# Mutating a minibinder against Ribonuclease PH

This site on Ribonuclease PH, a bacterial enzyme that trims tRNA precursors, poses a problem of mixed chemistry. The edge of a β-strand offers backbone groups that need hydrogen-bond partners, while the neighbouring loop and helix set nonpolar side chains beside charged ones. A binder has to compensate for the water it displaces from each.

Target sequence: MSWQRPDNRTAAQLRPVSFERHFTRYAPGSVLVKFGHTHVLCTASVAEEVPPFLQNTGQGWLTAEYRMLPGATQQRQPREMLKLSGRTAEIQRLIGRSLRAALDFRKLGSRTITVDADVLQADGGTRTAAITGGYVALHDAITWLYKQGALDPAQGSPLRQQVAALSVGIVQGEVLVDLCYEEDSQAEVDMNIVMNEQGSFIEIQGTAEAACFSRPQLLQMLEMAQAGIQELLQAQRQALNLER

Starting binder, 71 residues: SDALFQFINKDNPDAEAKHVPLVIRFYDDDVVITAYVSFDDDPDDYKEATITMSWDEFDAALKNGKIVFYL

Structure prediction before any mutation:
Amino acid sequence: MSWQRPDNRTAAQLRPVSFERHFTRYAPGSVLVKFGHTHVLCTASVAEEVPPFLQNTGQGWLTAEYRMLPGATQQRQPREMLKLSGRTAEIQRLIGRSLRAALDFRKLGSRTITVDADVLQADGGTRTAAITGGYVALHDAITWLYKQGALDPAQGSPLRQQVAALSVGIVQGEVLVDLCYEEDSQAEVDMNIVMNEQGSFIEIQGTAEAACFSRPQLLQMLEMAQAGIQELLQAQRQALNLER
Amino acid sequence: SDALFQFINKDNPDAEAKHVPLVIRFYDDDVVITAYVSFDDDPDDYKEATITMSWDEFDAALKNGKIVFYL
Repeated sequence: MSWQRPDNRTAAQLRPVSFERHFTRYAPGSVLVKFGHTHVLCTASVAEEVPPFLQNTGQGWLTAEYRMLPGATQQRQPREMLKLSGRTAEIQRLIGRSLRAALDFRKLGSRTITVDADVLQADGGTRTAAITGGYVALHDAITWLYKQGALDPAQGSPLRQQVAALSVGIVQGEVLVDLCYEEDSQAEVDMNIVMNEQGSFIEIQGTAEAACFSRPQLLQMLEMAQAGIQELLQAQRQALNLER
Repeated sequence: SDALFQFINKDNPDAEAKHVPLVIRFYDDDVVITAYVSFDDDPDDYKEATITMSWDEFDAALKNGKIVFYL
């Protein structure tokens, strides 16, 4: 039985993607990213200090935090207060690793960027939306640093490359990109794929239940995700008014 | 089957993997694959293994090979 997508997308079709930049007043980068009904507010904040292990190295850093609003799901979820769940901690680490791939930390200088991803609506793909929107917020924070006179334009940008992420999975034997929540809850296989603008993989995270996926299915997932990520990279460029 | 990944429990070779979180990280010269394999219904009762290979080895495995974890 072939899977009919709830929103009538084709297997390779992304949900509508948008970025609303400068969403809040105070953070140097502030982006509301939407993947269909998944909405994540990504902010990028700058501190003029680094963790102890980077002191006196001339290098900067980037870290990430991830939270979900209690009302982001159909059933209210409590705020995480005292101790992060393993899932929340894992998602934070993925966002941090993925976005660090976008930076040259020697050109950033001795400062730390914190990207906060706050999920307003969760309809699947919150971590991939957080990475993709987080990059746009990061770009705006770098622009802000130039406006503050904190970065020397002659030394080249600390932004090495764009980074984007997309989900891909298998639902009732069909390979699909950009799973919504309904699809994610029924997926036999799901993967989160992070890539740079050169088309190189940065990270793949997945969970295979007892059923193994076939090699043709894996190759199809990787190929379809790569094509979908190129669309996300273009959407980032359009949102940032870049000419490439 | 035509599966890329195989998970062999060294203590119980007849056991089938039931839950396999998997992370693949791509570095300049290497591909690093870490698997967290549960052979029972408890996902917190897992064995962890890491394989490092070249990009050429990973590409070859994707086309015709298998990646086998002995746990």

All structures and binding outcomes here are predictions from a modelled interface, not measurements.

At the start, the binder's second strand, from Lys18 to Phe26, pairs with the target backbone from Ala210 back to Ile202. The binder's N-terminal loop and the end of its helix both meet target Arg215.

## A3Y

Binder Ala3, in the N-terminal loop, only grazes target Cys212, Phe213 and Arg215. In terms of predicted binding, A3Y is an improvement over the starting design. Tyr3 packs against target Cys212, Phe213 and Ser214, and binder Asp2 now rests on target Arg215. The ring probably covers loop surface that a methyl group cannot reach. A3Y is carried forward.

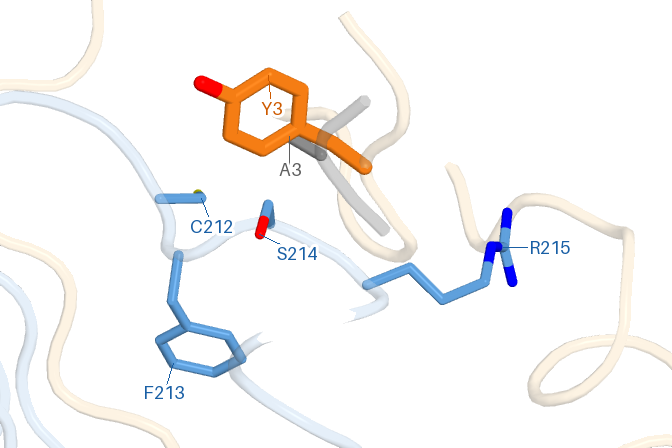
A3Y beside target Cys212, Phe213, Ser214 and Arg215, with the old side chain gray, the new one orange and target residues blue. These views use one predicted model apiece and draw its polar contacts as dashes; the text follows the consensus of the predictions, so the two can differ.

## L62R

Leu62, in the binder's helix, lies against target Leu218, Leu219 and Leu222, and its backbone hydrogen-bonds to target Arg215. The predicted outcome for L62R is a large loss of affinity. The backbone bond survives, but the leucine contacts vanish, and binder Tyr3 and Phe7 lose their packing with target Cys212. A charged group likely suits this nonpolar patch poorly. Leu62 stays.

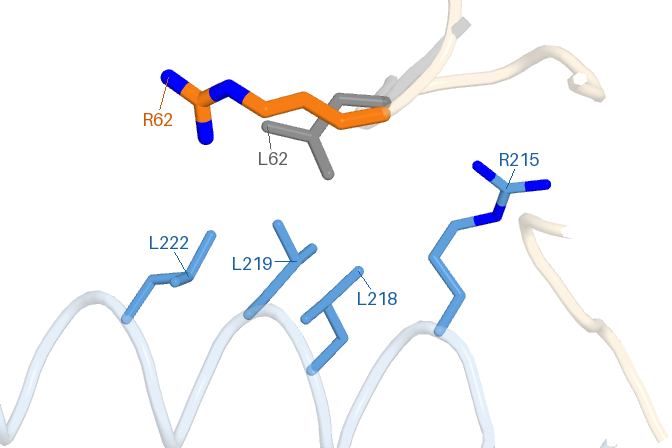
L62R with target Arg215, Leu218, Leu219 and Leu222.

## Y3P

Binder Tyr3 covers the target loop from Cys212 to Ser214. If the binder is given Y3P, it will likely bind far worse than the best design so far. Pro3 only brushes target Phe213 and Arg215, and binder Leu62 slips off target Leu222. Losing the aromatic ring is a plausible cause, and proline may also constrain the loop awkwardly. Tyr3 is kept.

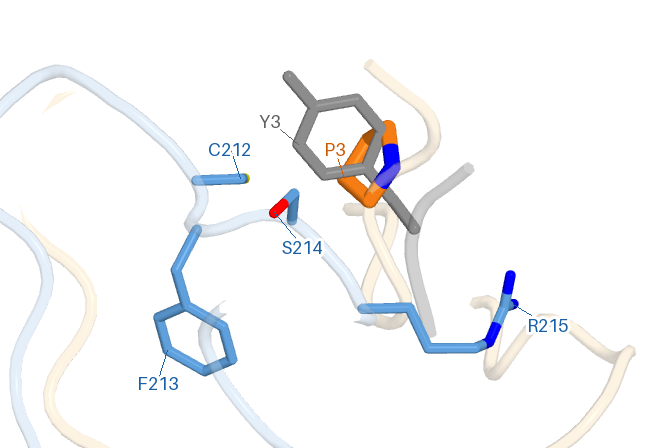
Y3P with target Cys212, Phe213, Ser214 and Arg215.

## N64E

Asn64, in the loop after the binder's helix, makes only glancing contact with target Arg215. In terms of modelled binding, N64E is neither a gain nor a loss. Glu64 is just as peripheral and forms no salt bridge, so a nearby opposite charge seems insufficient by itself. The mutation is set aside.

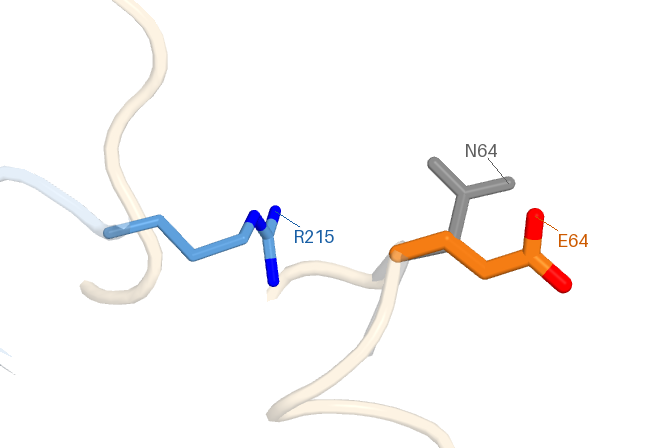
N64E near target Arg215.

## N64T

This variant puts a β-branched threonine in place of the same binder asparagine at the fringe of target Arg215. For N64T, the prediction is essentially no change in affinity. Thr64 hardly meets the arginine either, suggesting that this side chain contributes little. Asn64 remains.

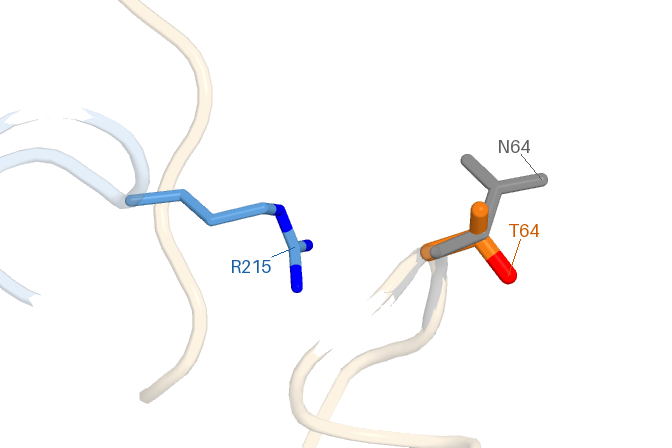
N64T near target Arg215.

## L62G

Glycine removes the binder side chain that contacts target Leu218, Leu219 and Leu222. Given L62G, the binder is expected to bind much worse. Gly62 retains only the backbone bond to target Arg215. Since no charge is introduced, lost nonpolar packing is the likely cost, perhaps along with a less stable helix. Leucine is retained.

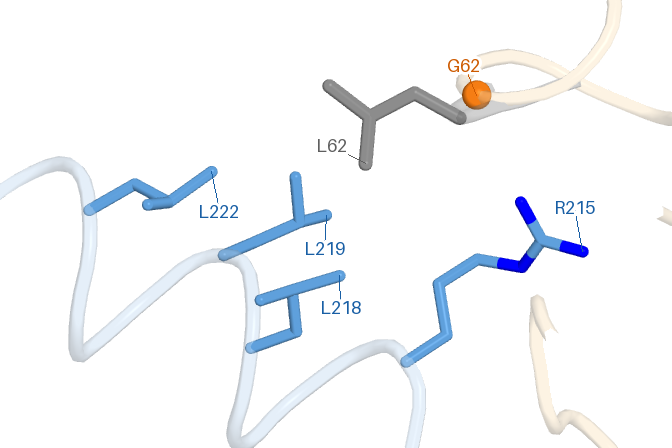
L62G opposite target Arg215, Leu218, Leu219 and Leu222.

## D28E

Binder Asp28 sits in a loop with no lasting target contact. In computed binding, D28E is level with the best design so far. Glu28 also stays clear of the target, which probably explains why an extra methylene matters little, although binder Tyr3 and Phe7 stop packing against target Cys212. Asp28 stays.

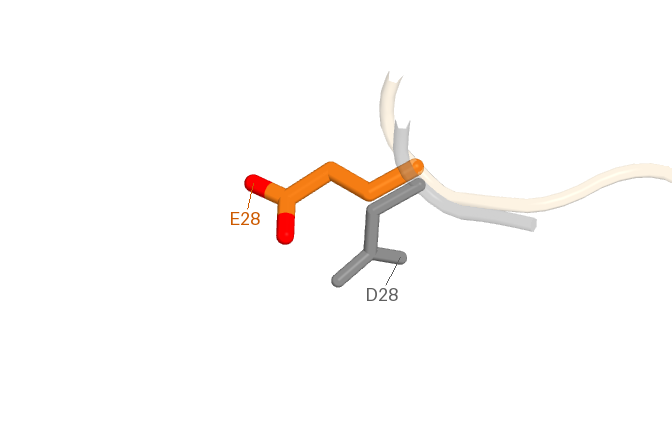
D28E, with no target residue close enough to be drawn.

## L62Q

Glutamine places a neutral amide where binder Leu62 meets the leucines of the target helix. The predicted outcome for L62Q is a large drop in affinity. Gln62 holds the backbone bond but loses the packing, while binder Leu4 and Ile24 lose theirs with target Leu218 and Ile204, respectively. Together with arginine and glycine, this points to a need for nonpolar bulk at position 62. The variant is dropped.

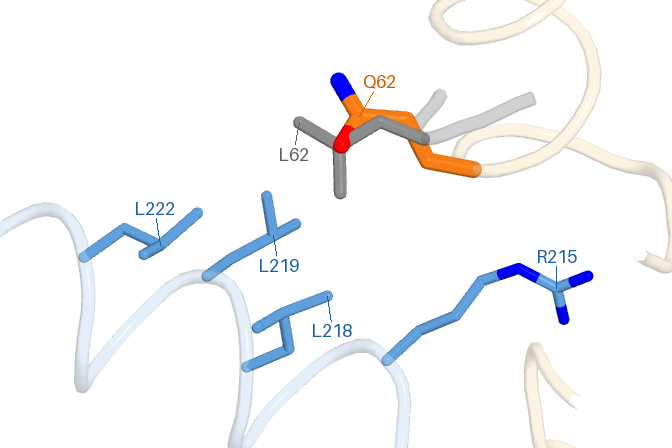
L62Q facing target Arg215, Leu218, Leu219 and Leu222.

## W55H

Trp55, in the binder's helix, just skims target Phe201. If the binder is given W55H, it is predicted to bind the target better. His55 makes no consistent target contact, and binder Lys66 now lies near the like-charged target Arg215. These contacts do not explain the gain. W55H joins A3Y in the best design so far.

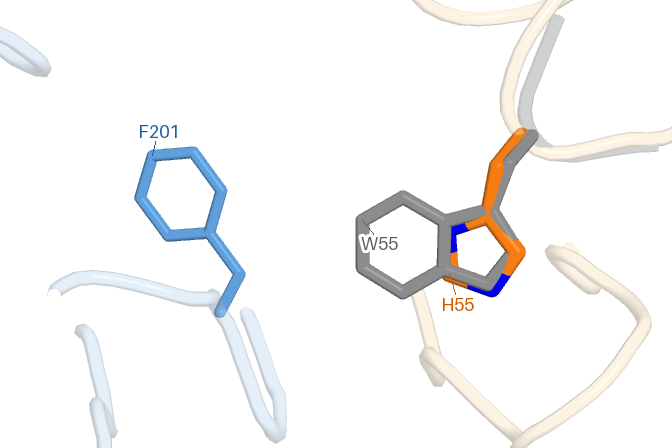
W55H near target Phe201.

## P21K

Pro21, within the binder's pairing strand, lightly touches target Gly206 and Thr207. In terms of predicted binding, P21K improves on the best design so far. Lys21 forms a salt bridge with target Glu90 and lies against Thr207, though binder Val23 loses its packing with target Glu203. The charge pair probably helps, and lysine may also fit a β-strand better than proline does. P21K is carried forward.

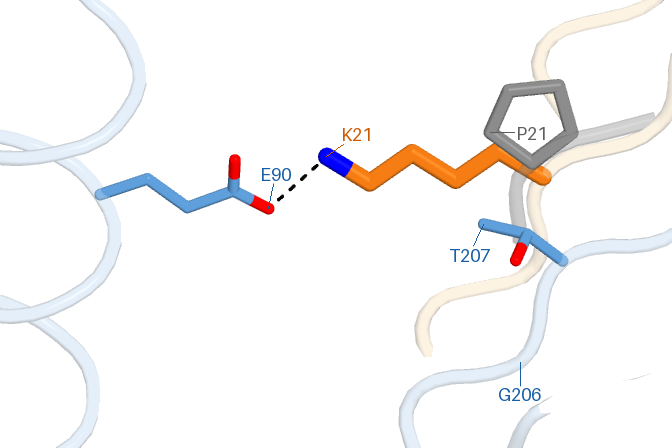
P21K with target Glu90, Gly206 and Thr207.

## I24R

Binder Ile24, further along that strand, meets target Ile204 through both backbone hydrogen bonding and packing. For I24R, the computed outcome is a large loss of affinity. Arg24 preserves both interactions, so the contacts alone do not account for it. One possibility is the cost of burying a charge near target Met191, Ile204 and Leu218. Ile24 stays.

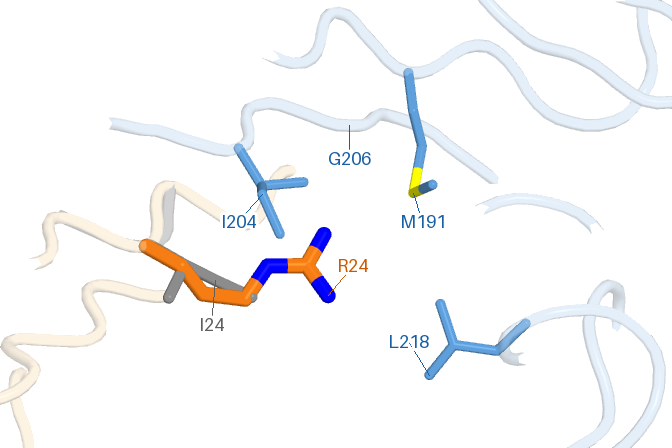
I24R among target Met191, Ile204, Gly206 and Leu218.

## H19Y

In the best design so far, His19 of the pairing strand has only marginal contact with target Ala208 and Glu209. With H19Y, the binder is expected to bind much as before. Tyr19 is equally marginal, so the larger ring apparently finds no extra surface to cover. His19 is kept.

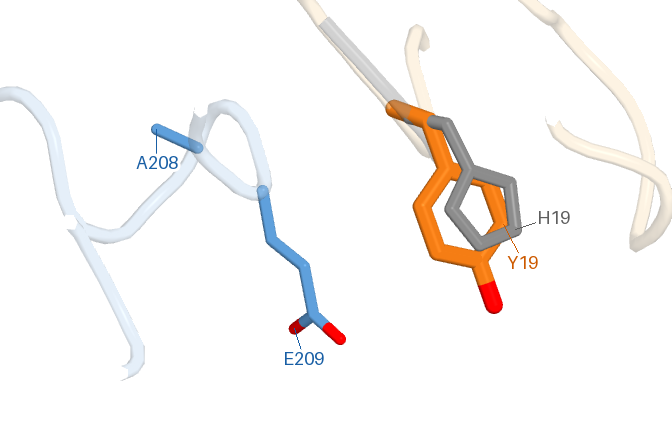
H19Y beside target Ala208 and Glu209.

## L4R

Leu4, in the binder's N-terminal loop, rests on target Leu218. In terms of modelled binding, L4R is a step backward. Arg4 lies against target Arg215 instead, bringing positive charges together. Binder Asp2 loses its salt bridge to that arginine, whose hydrogen bond to the binder backbone shifts from Ala61 to Lys63. The backbone bond between binder Lys18 and target Ala210 also goes. Repulsion and lost nonpolar contact probably both contribute, and Leu4 remains.

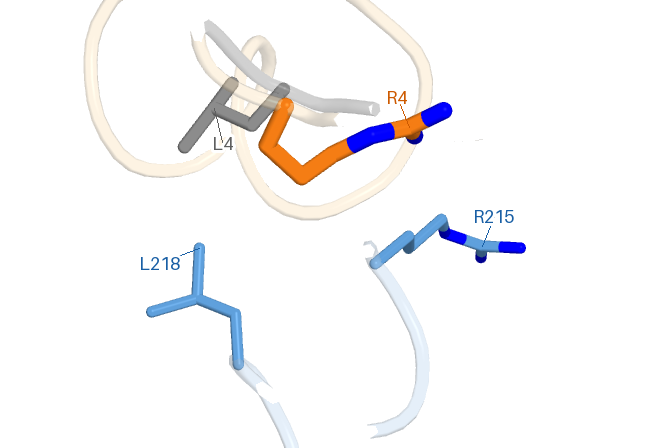
L4R with target Arg215 and Leu218.

## F7Y

Phe7, on the binder's first strand, has no persistent target contact at this stage. The predicted outcome for F7Y is no appreciable change in affinity. Tyr7 has none either, so the added hydroxyl seems to find no partner on the target. The mutation is not kept.

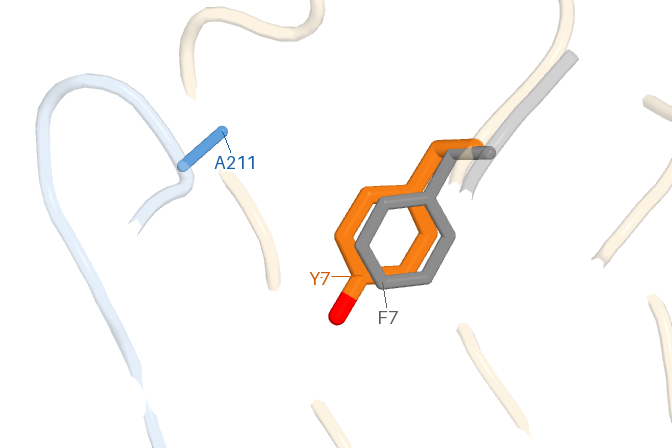
F7Y near target Ala211.

## R25N

Binder Arg25, on the pairing strand, forms a salt bridge with target Glu203 and packs against both it and the like-charged Arg97. Given R25N, the binder is predicted to bind about as well. Asn25 still touches target Glu203, but the salt bridge and the Arg97 contact are gone. Lost attraction and relieved repulsion may roughly cancel. Arg25 stays.

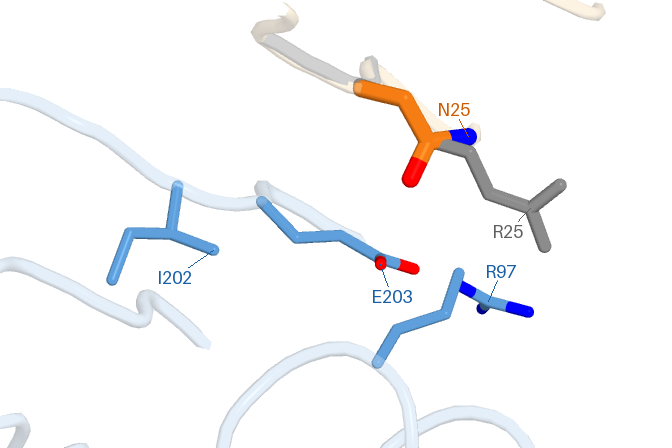
R25N with target Arg97, Ile202 and Glu203.

## L22F

Binder Leu22 pairs with target Gly206, backbone to backbone. In terms of predicted binding, L22F is neither a gain nor a loss. Phe22 keeps that bond and packs against target Met191, Gly206 and Phe213. Binder Tyr3 also gains a backbone bond to target Arg215, and binder Val23 regains contact with target Glu203. Why these additions bring no benefit is unclear, though fitting the ring may carry a cost. Leu22 is retained.

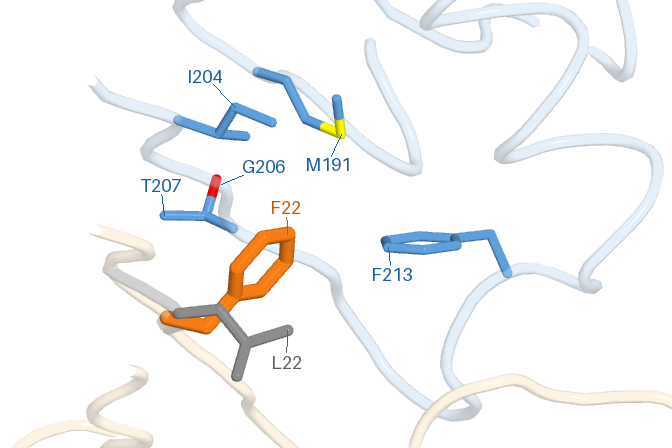
L22F among target Met191, Ile204, Gly206, Thr207 and Phe213.

## L4W

Tryptophan enlarges the side chain where binder Leu4 meets target Leu218. For L4W, the prediction is a loss of affinity. Trp4 packs against target Arg215 and Leu218, but binder Tyr3 loses its packing with target Phe213. The indole may crowd its neighbour and, like arginine here, unsettle the loop. Leu4 stays.

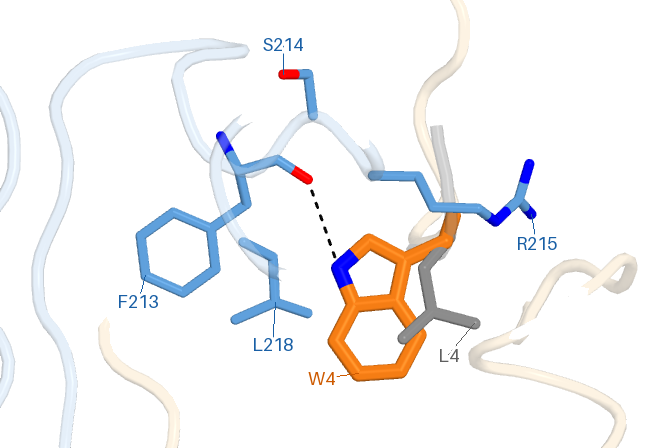
L4W with target Phe213, Ser214, Arg215 and Leu218.

## A3Y, P21K and W55H together

The best design overall carries A3Y, P21K and W55H. It is predicted to bind far better than the starting design, and its interface is modelled with confidence.

Final sequence: SDYLFQFINKDNPDAEAKHVKLVIRFYDDDVVITAYVSFDDDPDDYKEATITMSHDEFDAALKNGKIVFYL

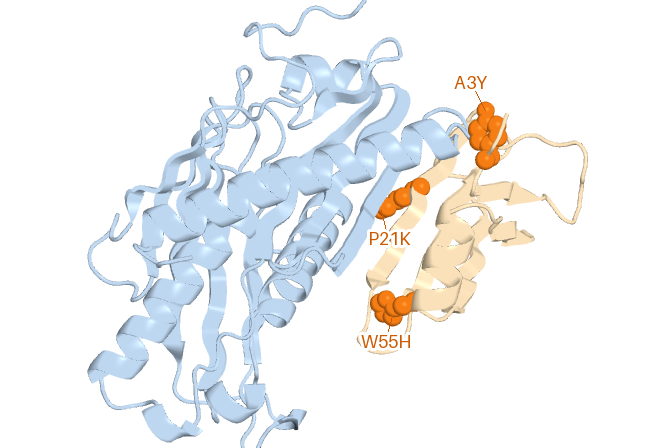
The final complex, with the target pale blue, the binder pale orange and side chains that differ from the start as orange spheres.

## What this target wants from a binder

The predictions favor a strand that pairs with the target's edge, here through the backbones of binder residues 18, 20, 22, 24 and 26. Along it, they favor lysine over proline at 21, within reach of target Glu90, and nonpolar isoleucine at 24 against target Ile204.

Beside the strand, the favored binder has tyrosine at 3 over target Cys212 to Ser214, a compact leucine at 4 on target Leu218, and leucine at 62 against target Leu218, Leu219 and Leu222. Binder Asp2 pairs with target Arg215, while binder Phe5 and Phe26 meet target Phe213 and Phe201, although no variant tests these positions. Histidine is preferred to tryptophan at binder position 55, for reasons the contacts leave open.

The substitutions tried at binder positions 7, 19, 22, 25, 28 and 64 make little predicted difference, even where they add contacts. The predictions argue against proline at 3, positive charge or extra bulk at 4, arginine at 24, and a charged, polar or missing side chain at 62.